A site that mixes hydrocarbon side chains, strand backbone and charged helices poses a chemical problem: a binder has to cover the nonpolar surface without leaving buried polar groups short of partners. Here that site lay on a bacterial integrase core domain protein, and the binder was a nanobody (VHH). All structures and effects on binding came from computation rather than measurement.

Target sequence: MNNENQKNQEVKEYTFDFSFRINIKRVRRIMREHGIRADIRQKNHNRKQEQEQIKAENLLNCQFKQTEPNKVWVTDTSEFTYGKNNKVRLHAVLDLYGSYPLSHLVSPTETAEAAVTVFKQAEEKAGAFAPMVHTDRGAAYTSQQFNNYLSSRNSVHSLSAPGTPRDNAVIEHFWSDFKYVWLAHQPHAEPLAELVDQIDRGFEYFTKIEISSKRNNLTAEDFRNEAIA

Starting nanobody: QLQLVESGGGLVQAGGSLRLSCTASGFTQLMGWFRQGPGKEREFVASIYTFADETYYADSVKGRFTISRDNAKNTLYLQMNSLKSEDTAVYYCATSKVLRGRVRRPESYDYWGKGTRVTVSS

Folding the sequences together gives this model.
Amino acid sequence: MNNENQKNQEVKEYTFDFSFRINIKRVRRIMREHGIRADIRQKNHNRKQEQEQIKAENLLNCQFKQTEPNKVWVTDTSEFTYGKNNKVRLHAVLDLYGSYPLSHLVSPTETAEAAVTVFKQAEEKAGAFAPMVHTDRGAAYTSQQFNNYLSSRNSVHSLSAPGTPRDNAVIEHFWSDFKYVWLAHQPHAEPLAELVDQIDRGFEYFTKIEISSKRNNLTAEDFRNEAIA
Amino acid sequence: QLQLVESGGGLVQAGGSLRLSCTASGFTQLMGWFRQGPGKEREFVASIYTFADETYYADSVKGRFTISRDNAKNTLYLQMNSLKSEDTAVYYCATSKVLRGRVRRPESYDYWGKGTRVTVSS
Repeated sequence: MNNENQKNQEVKEYTFDFSFRINIKRVRRIMREHGIRADIRQKNHNRKQEQEQIKAENLLNCQFKQTEPNKVWVTDTSEFTYGKNNKVRLHAVLDLYGSYPLSHLVSPTETAEAAVTVFKQAEEKAGAFAPMVHTDRGAAYTSQQFNNYLSSRNSVHSLSAPGTPRDNAVIEHFWSDFKYVWLAHQPHAEPLAELVDQIDRGFEYFTKIEISSKRNNLTAEDFRNEAIA
Repeated sequence: QLQLVESGGGLVQAGGSLRLSCTASGFTQLMGWFRQGPGKEREFVASIYTFADETYYADSVKGRFTISRDNAKNTLYLQMNSLKSEDTAVYYCATSKVLRGRVRRPESYDYWGKGTRVTVSS
């Protein structure tokens, strides 16, 4: 059943800021005009595979409007600096319902083991595992270790499309707020423990203090707890 | 589940030295030593991150105690020199699989050993 009126996009539901910047109608027109079909998608298929990917993107969009947590988790890894030029990687797992940070982990490098570990922490936090996990195509997330782990948890791995901007708008928005709203207003961290404390306080702020109109003017934690209760 | 096994405690005279060891059975991010003296609350002694050589000490032990680790053995050490009677306590190894920045707080550590007793006689 196709409900075009329910595609009007704002008010009654959790509104998602995940970017679907691909205009599907325009892409289809361009492909028709040039006689291009599945070749853009590495000759995987004709229109059937293209439609399945569009359908998966739409399912993600609909899941962001879900009324309950633990349906789609997203993860990403971002680089942070302390001292003069010391760098670490911060892994985070967010529940798309309410953009709730389930877990985070700092590591010296981006590894499949760290990616698996942060999801084990997310499962401990949530008491469940999401049936879908979304990532970009980073090496940790395309590794056999990571994908075997997700399979063992009966979770479908949704990947950003090859050669496109990252489709992880929720977590990219989170990184932007984390770096430019939270960390930019902290003193520069010299030792690692100072950076980690700033990171931990930042996750607490975005979980327990910040409110959002997209969450009925609730914190992420209160919004989540109403759905679980 | 992650297990922590301390060793190296004992009786020593003031001014003496001891070396404590703690072996972890699994992955750790932050490791530390705490102690609890007779009739006192548990207090922070020292900590170290497993992937960075940043160390932290209580003021009462700075210059006398040295925390270190052996990555290959997943083992934490505490070298205690110039021991005083005030250092008499049960020493606990503690660790977290989650990286935390408030390293001096017991709440930052999820797993605890059973402790090893250190007695400093004068």

Residues are numbered sequentially along each chain, not by an antibody scheme. Every edit was made in the binder, and each mutant was built from and compared with the baseline, the best design up to that point.

## Mutant 1: E54Y+R102M

Binder E54 lay against target P191 and L192 and hydrogen-bonded to the backbone of L192 and A193. Binder R102 formed a salt bridge with target D197, close to the like charge of target R201.

The mutant ranked worse and could not be placed reliably on the target. Losing a carboxylate suited to backbone NH groups, a salt bridge, or both may have been responsible.

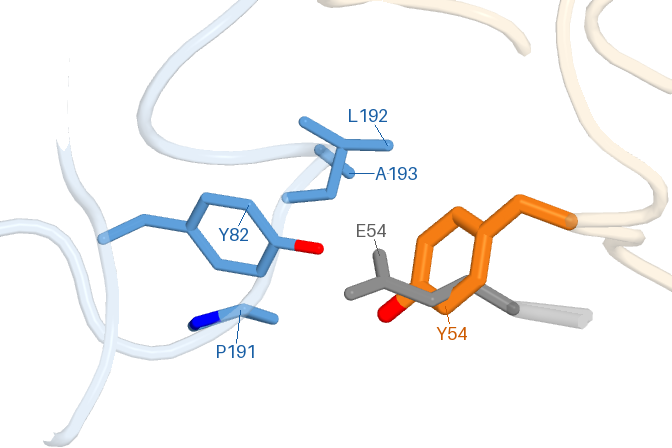
E54Y near target Y82, P191, L192 and A193, with the old side chain gray, the new one orange and target residues blue. Only one of the repeated predictions is pictured each time, with dashes for its possible hydrogen bonds; the text counts only contacts that most of the models share.

## Mutant 2: E54I+R100W

Isoleucine replaced the glutamate that bonded to the backbone of target L192 and A193, while tryptophan replaced an arginine that only grazed target V196 and D200.

The pair was computed to be unfavorable, and its binding geometry was uncertain. An isoleucine side chain cannot accept hydrogen bonds, a plausible cost, although the bulky tryptophan could also have interfered.

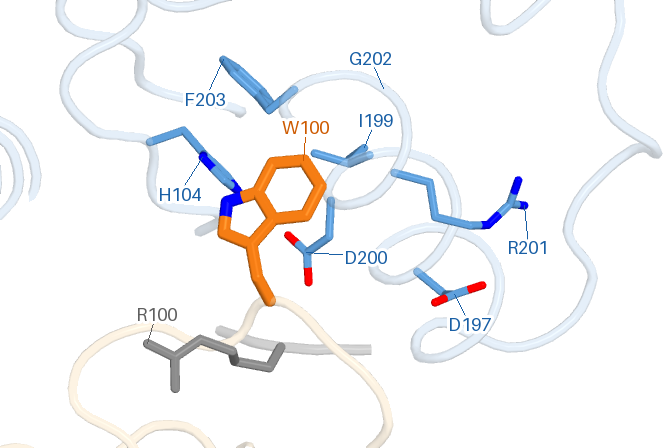
R100W laid onto the baseline's pose, near target H104, D197, D200 and R201.

## Mutant 3: Y56H+L99R

Binder Y56 rested on target A193, and binder L99 sat against target V106 and V196.

The modelled interaction got weaker. No dependable pose emerged, but a long, charged side chain between two valines was a likely liability, since burying a charge means stripping away its water.

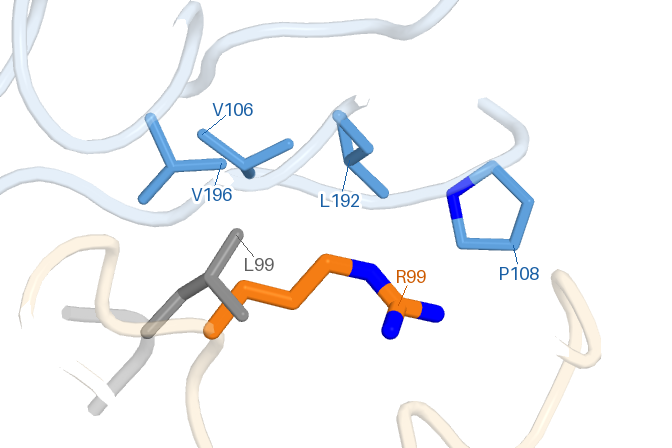
L99R with target V106, P108, L192 and V196.

## Mutant 4: F51Y+Y56L

The ring of binder F51 covered target V106, S107, P108 and L192, while binder Y56 touched target A193.

This combination ranked worse, with no trustworthy contacts to inspect. Tyrosine's added hydroxyl may have suited the largely nonpolar patch poorly, but its effect could not be separated from that of Y56L.

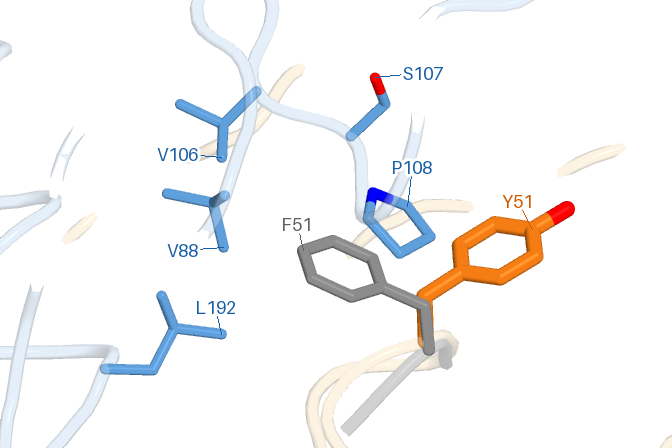
F51Y overlaid on the baseline's pose, among target V88, V106, S107, P108 and L192.

## Mutant 5: F27I+L99F

One edit removed the ring that met target T117, and the other put a ring where leucine had touched target V106 and V196.

The computed effect was unfavorable, and the binder's position was unresolved. Both positions stayed hydrophobic, which suggested a problem of size or shape.

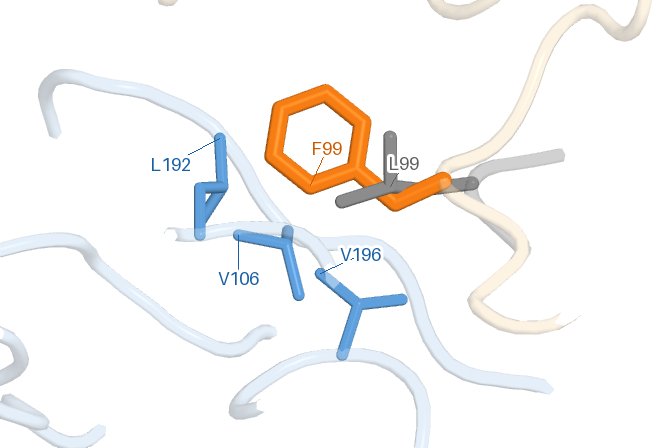
L99F placed on the baseline's pose, beside target V106, L192 and V196.

## Mutant 6: F27V+F51V

Valine replaced two binder rings: F27, on target T117, and F51, across target V106, S107, P108 and L192.

The ranking was essentially unchanged, so the starting design remained the baseline. Binder V27 only brushed target E113, and binder V51 kept just target P108. Binder Q29 lost its hydrogen bond to target V106 but met P108, while binder L99 left target V196 and formed a backbone-to-backbone bond with V106. Binder V98 reached target L105, and binder E54 lost its bond to target A193. The new contacts may have offset the losses.

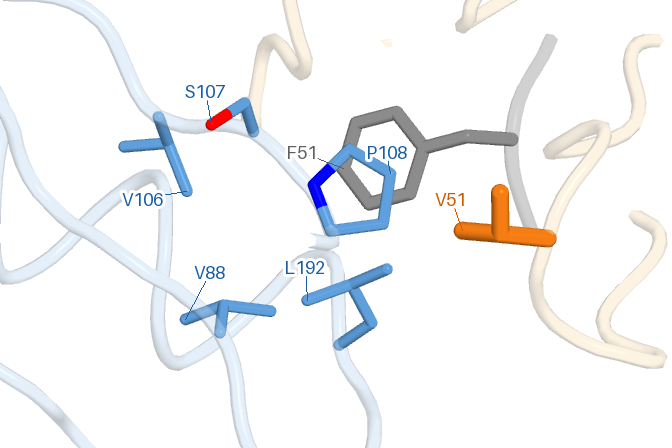
F51V with target V88, V106, S107, P108 and L192.

## Mutant 7: E54M+V98Q

Binder E54 held the backbone of target L192 and A193, and binder V98 leaned on target Q121.

With both replaced, the modelled interaction weakened and no reliable arrangement was found. Methionine, like tyrosine and isoleucine, lacks the carboxylate. This pattern pointed to a role for E54, although each replacement had come with another edit.

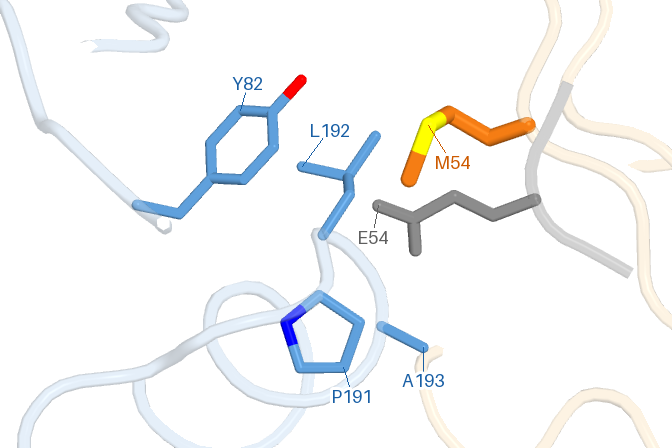
E54M beside target Y82, P191, L192 and A193.

## Mutant 8: K97F+L99H

Binder K97 made only glancing contact with target L105 and Q121, whereas binder L99 lay on target V106 and V196.

The result ranked worse, and its pose was too uncertain to interpret. Histidine may have been too bulky at position 99, as arginine and phenylalanine may have been, though K97F could have shared the blame.

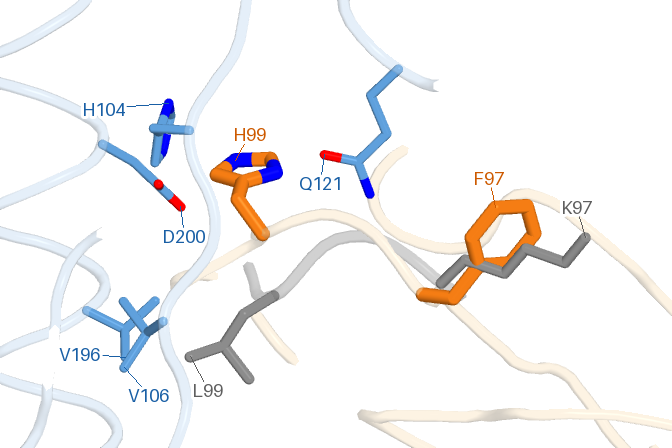
K97F+L99H laid onto the baseline's pose, with target H104, V106, Q121, V196 and D200.

## Mutant 9: T50V+V103P

Binder T50 had no consistent contact with the target, and binder V103 scarcely reached target A193.

The mutant ranked far better and became the baseline. Binder P103 now sat against target A193, binder V98 gained target L105, and V50 still lacked a steady partner. These small gains did not readily explain so large a change. Proline restricts the backbone and may have steadied the binding loop, while valine may have favored the local strand structure, but neither edit was tested alone.

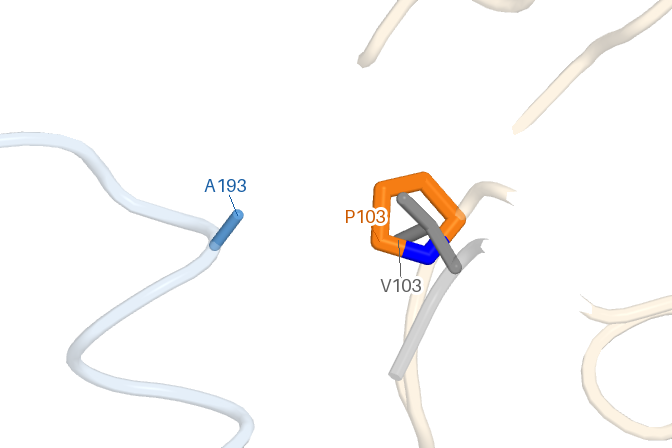
V103P next to target A193.

## Mutant 10: V50G+G101A

Binder V50 made no lasting target contact, while the backbone of binder G101 hydrogen-bonded to target D200.

The modelled interaction stayed about as strong, and the baseline was retained. Binder A101 lay against target V196 and D197 in place of that hydrogen bond, and binder Y56 and P103 both left target A193. Gains and losses may have cancelled, or the flexible glycine at position 50 may have offset a benefit.

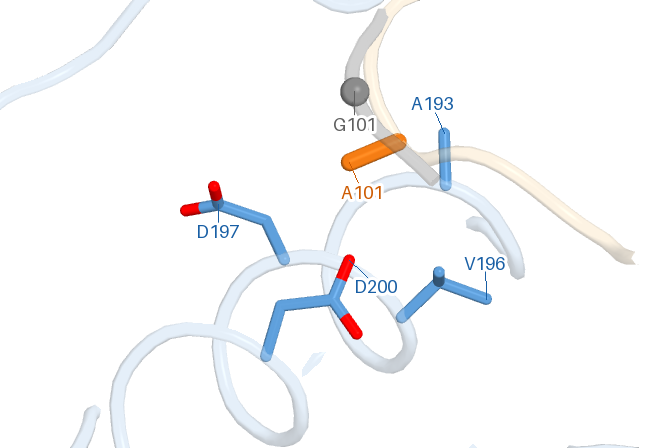
G101A near target A193, V196, D197 and D200, with the old binder laid onto the new pose.

## Mutant 11: Y49F+G101A

Binder Y49 covered target L192 and A193, and binder G101 offered its backbone hydrogen bond to target D200.

This pairing was computed to be favorable, and both edits were carried forward. F49 kept the tyrosine's partners, and A101 again met target V196 and D197. Binder F27 gained target E113 and binder Q29 gained target S107, while binder Y56 and P103 again left target A193. Since mutant 10 shared G101A, the difference lay in removing the hydroxyl at 49, keeping valine at 50, or both. A plain phenyl ring plausibly suited its hydrocarbon neighbors.

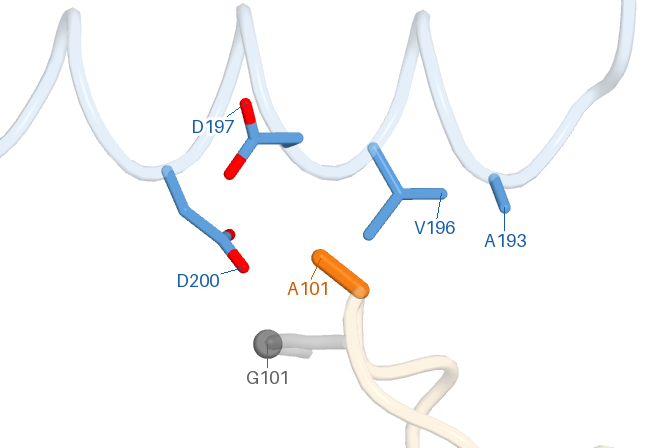
G101A with target A193, V196, D197 and D200.

## Mutant 12: F27R+F49M

In the new baseline, binder F27 rested on target E113, and binder F49 on target L192 and A193.

The modelled interaction became much weaker. M49 kept both partners, but R27 hardly touched E113 despite their opposite charges. Binder Q29 lost its hydrogen bond to target V106 and its contact with S107. Flexible side chains may have positioned the binder less well than rigid rings.

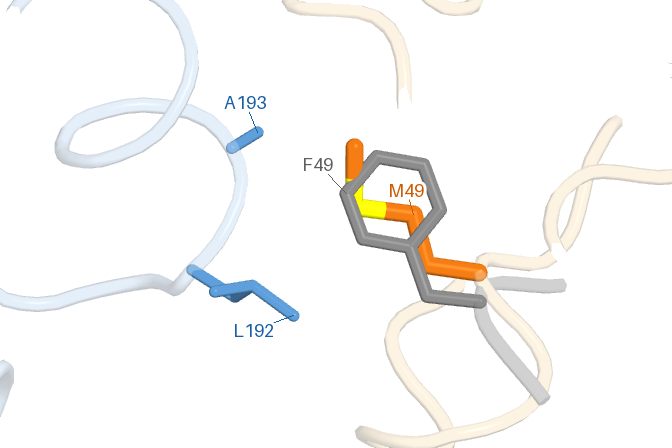
F49M against target L192 and A193.

## Mutant 13: F51Y+R102V

Binder F51 was nestled among target V88, S107, P108 and L192, and binder R102 paired with target D197.

Together the edits ranked far worse. Y51 retained only P108, and V102 had no stable target contact, although binder K97 gained target T117. Reduced packing and the missing salt bridge were both likely costs.

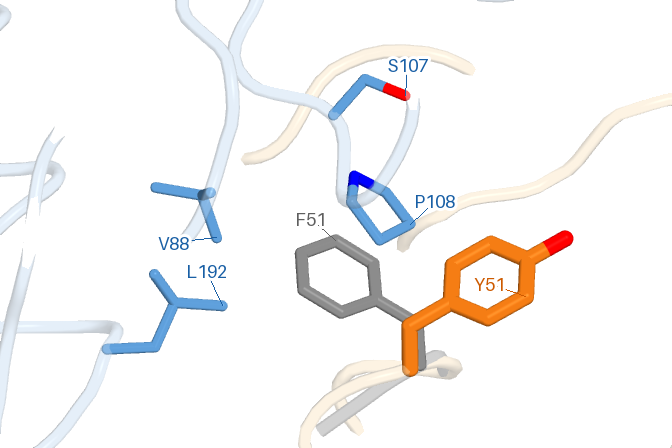
F51Y among target V88, S107, P108 and L192.

## Mutant 14: K97P+L99N

Binder K97 skimmed target L105 and T117, while binder L99 now touched target V106 and L192.

The modelled interaction got stronger, making this mutant the baseline. P97 settled on target T117, N99 hydrogen-bonded to the backbone of target V106, and binder F27 gained target A114. Asparagine is compact, and its amide could apparently meet the strand backbone where larger replacements may not have fitted. Proline may also have stiffened the loop, so the credit belonged to the pair.

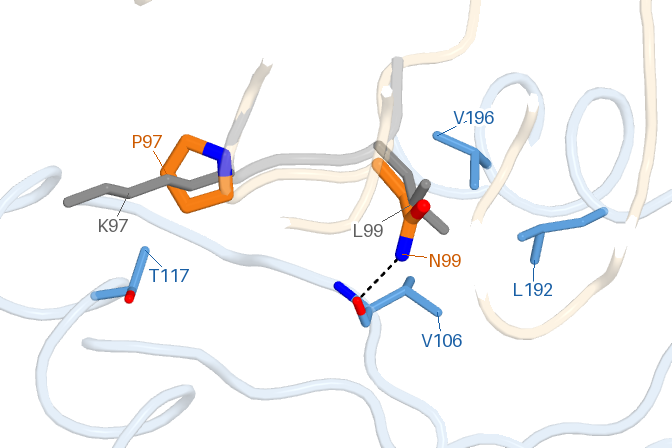
K97P+L99N with target V106, T117, L192 and V196.

## Mutant 15: F27Y+F51L

Binder F27 spanned target E113, A114 and T117, and binder F51 contacted target V88, S107, P108 and L192.

The change was computed to be strongly unfavorable. Both new side chains kept the same partners, and the only contact lost was between binder Q29 and target S107. The contacts did not explain the size of the drop.

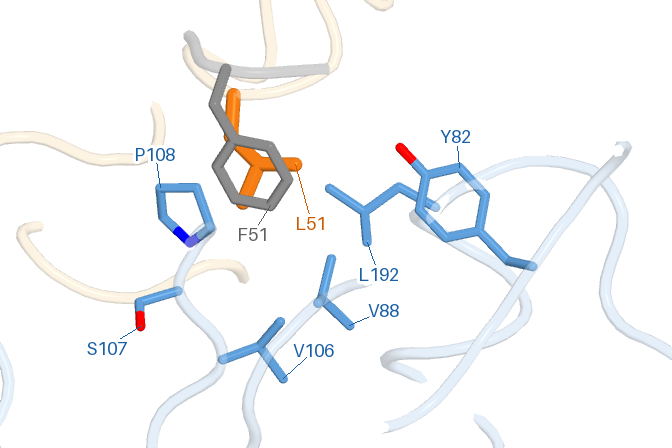
F51L near target Y82, V88, V106, S107, P108 and L192.

## What the predictions favored

The best design was mutant 14, which carried Y49F+T50V+K97P+L99N+G101A+V103P. It ranked far better than the starting nanobody, and its interface was predicted with confidence.

Final nanobody: QLQLVESGGGLVQAGGSLRLSCTASGFTQLMGWFRQGPGKEREFVASIFVFADETYYADSVKGRFTISRDNAKNTLYLQMNSLKSEDTAVYYCATSPVNRARPRRPESYDYWGKGTRVTVSS

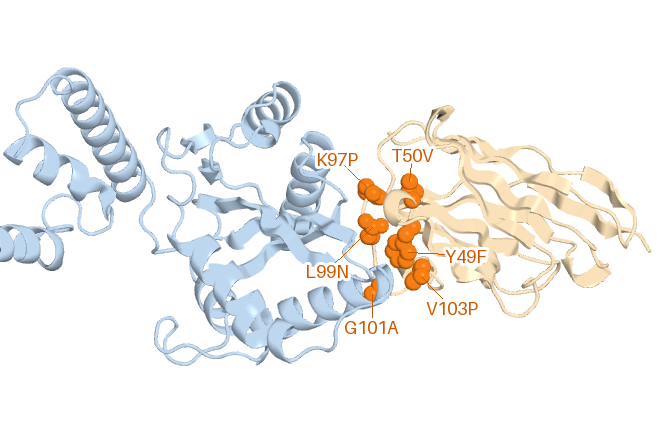
The final complex, with the target pale blue, the binder pale orange and side chains that differ from the start as orange spheres.

The predictions favored phenylalanine at three binder positions: 27 on the target helix at E113, A114 and T117, 49 on target L192 and A193, and 51 among target V88, S107, P108 and L192. Small nonpolar binder residues filled in around them, with A52 on target L192, P97 on T117, V98 on Q121, and A101 on V196 and D197. Binder V50 and P103 were favored as a pair, possibly for shaping the binder itself.

The favored polar residues each had a definite partner. The amides of binder Q29 and N99 bonded to the backbone of target V106, the carboxylate of binder E54 to that of target L192 and A193, and binder R102 paired with target D197.

The predictions disfavored mutants that removed the charge at binder position 54 or 102, put a large side chain at 99, or added a hydroxyl to the ring at 27 or 51. Other replacements of those rings also fared poorly, except for the roughly neutral double valine. Because edits always came in pairs, these preferences remained inferences, but together they pointed to close nonpolar packing supported by hydrogen bonds to the target's backbone.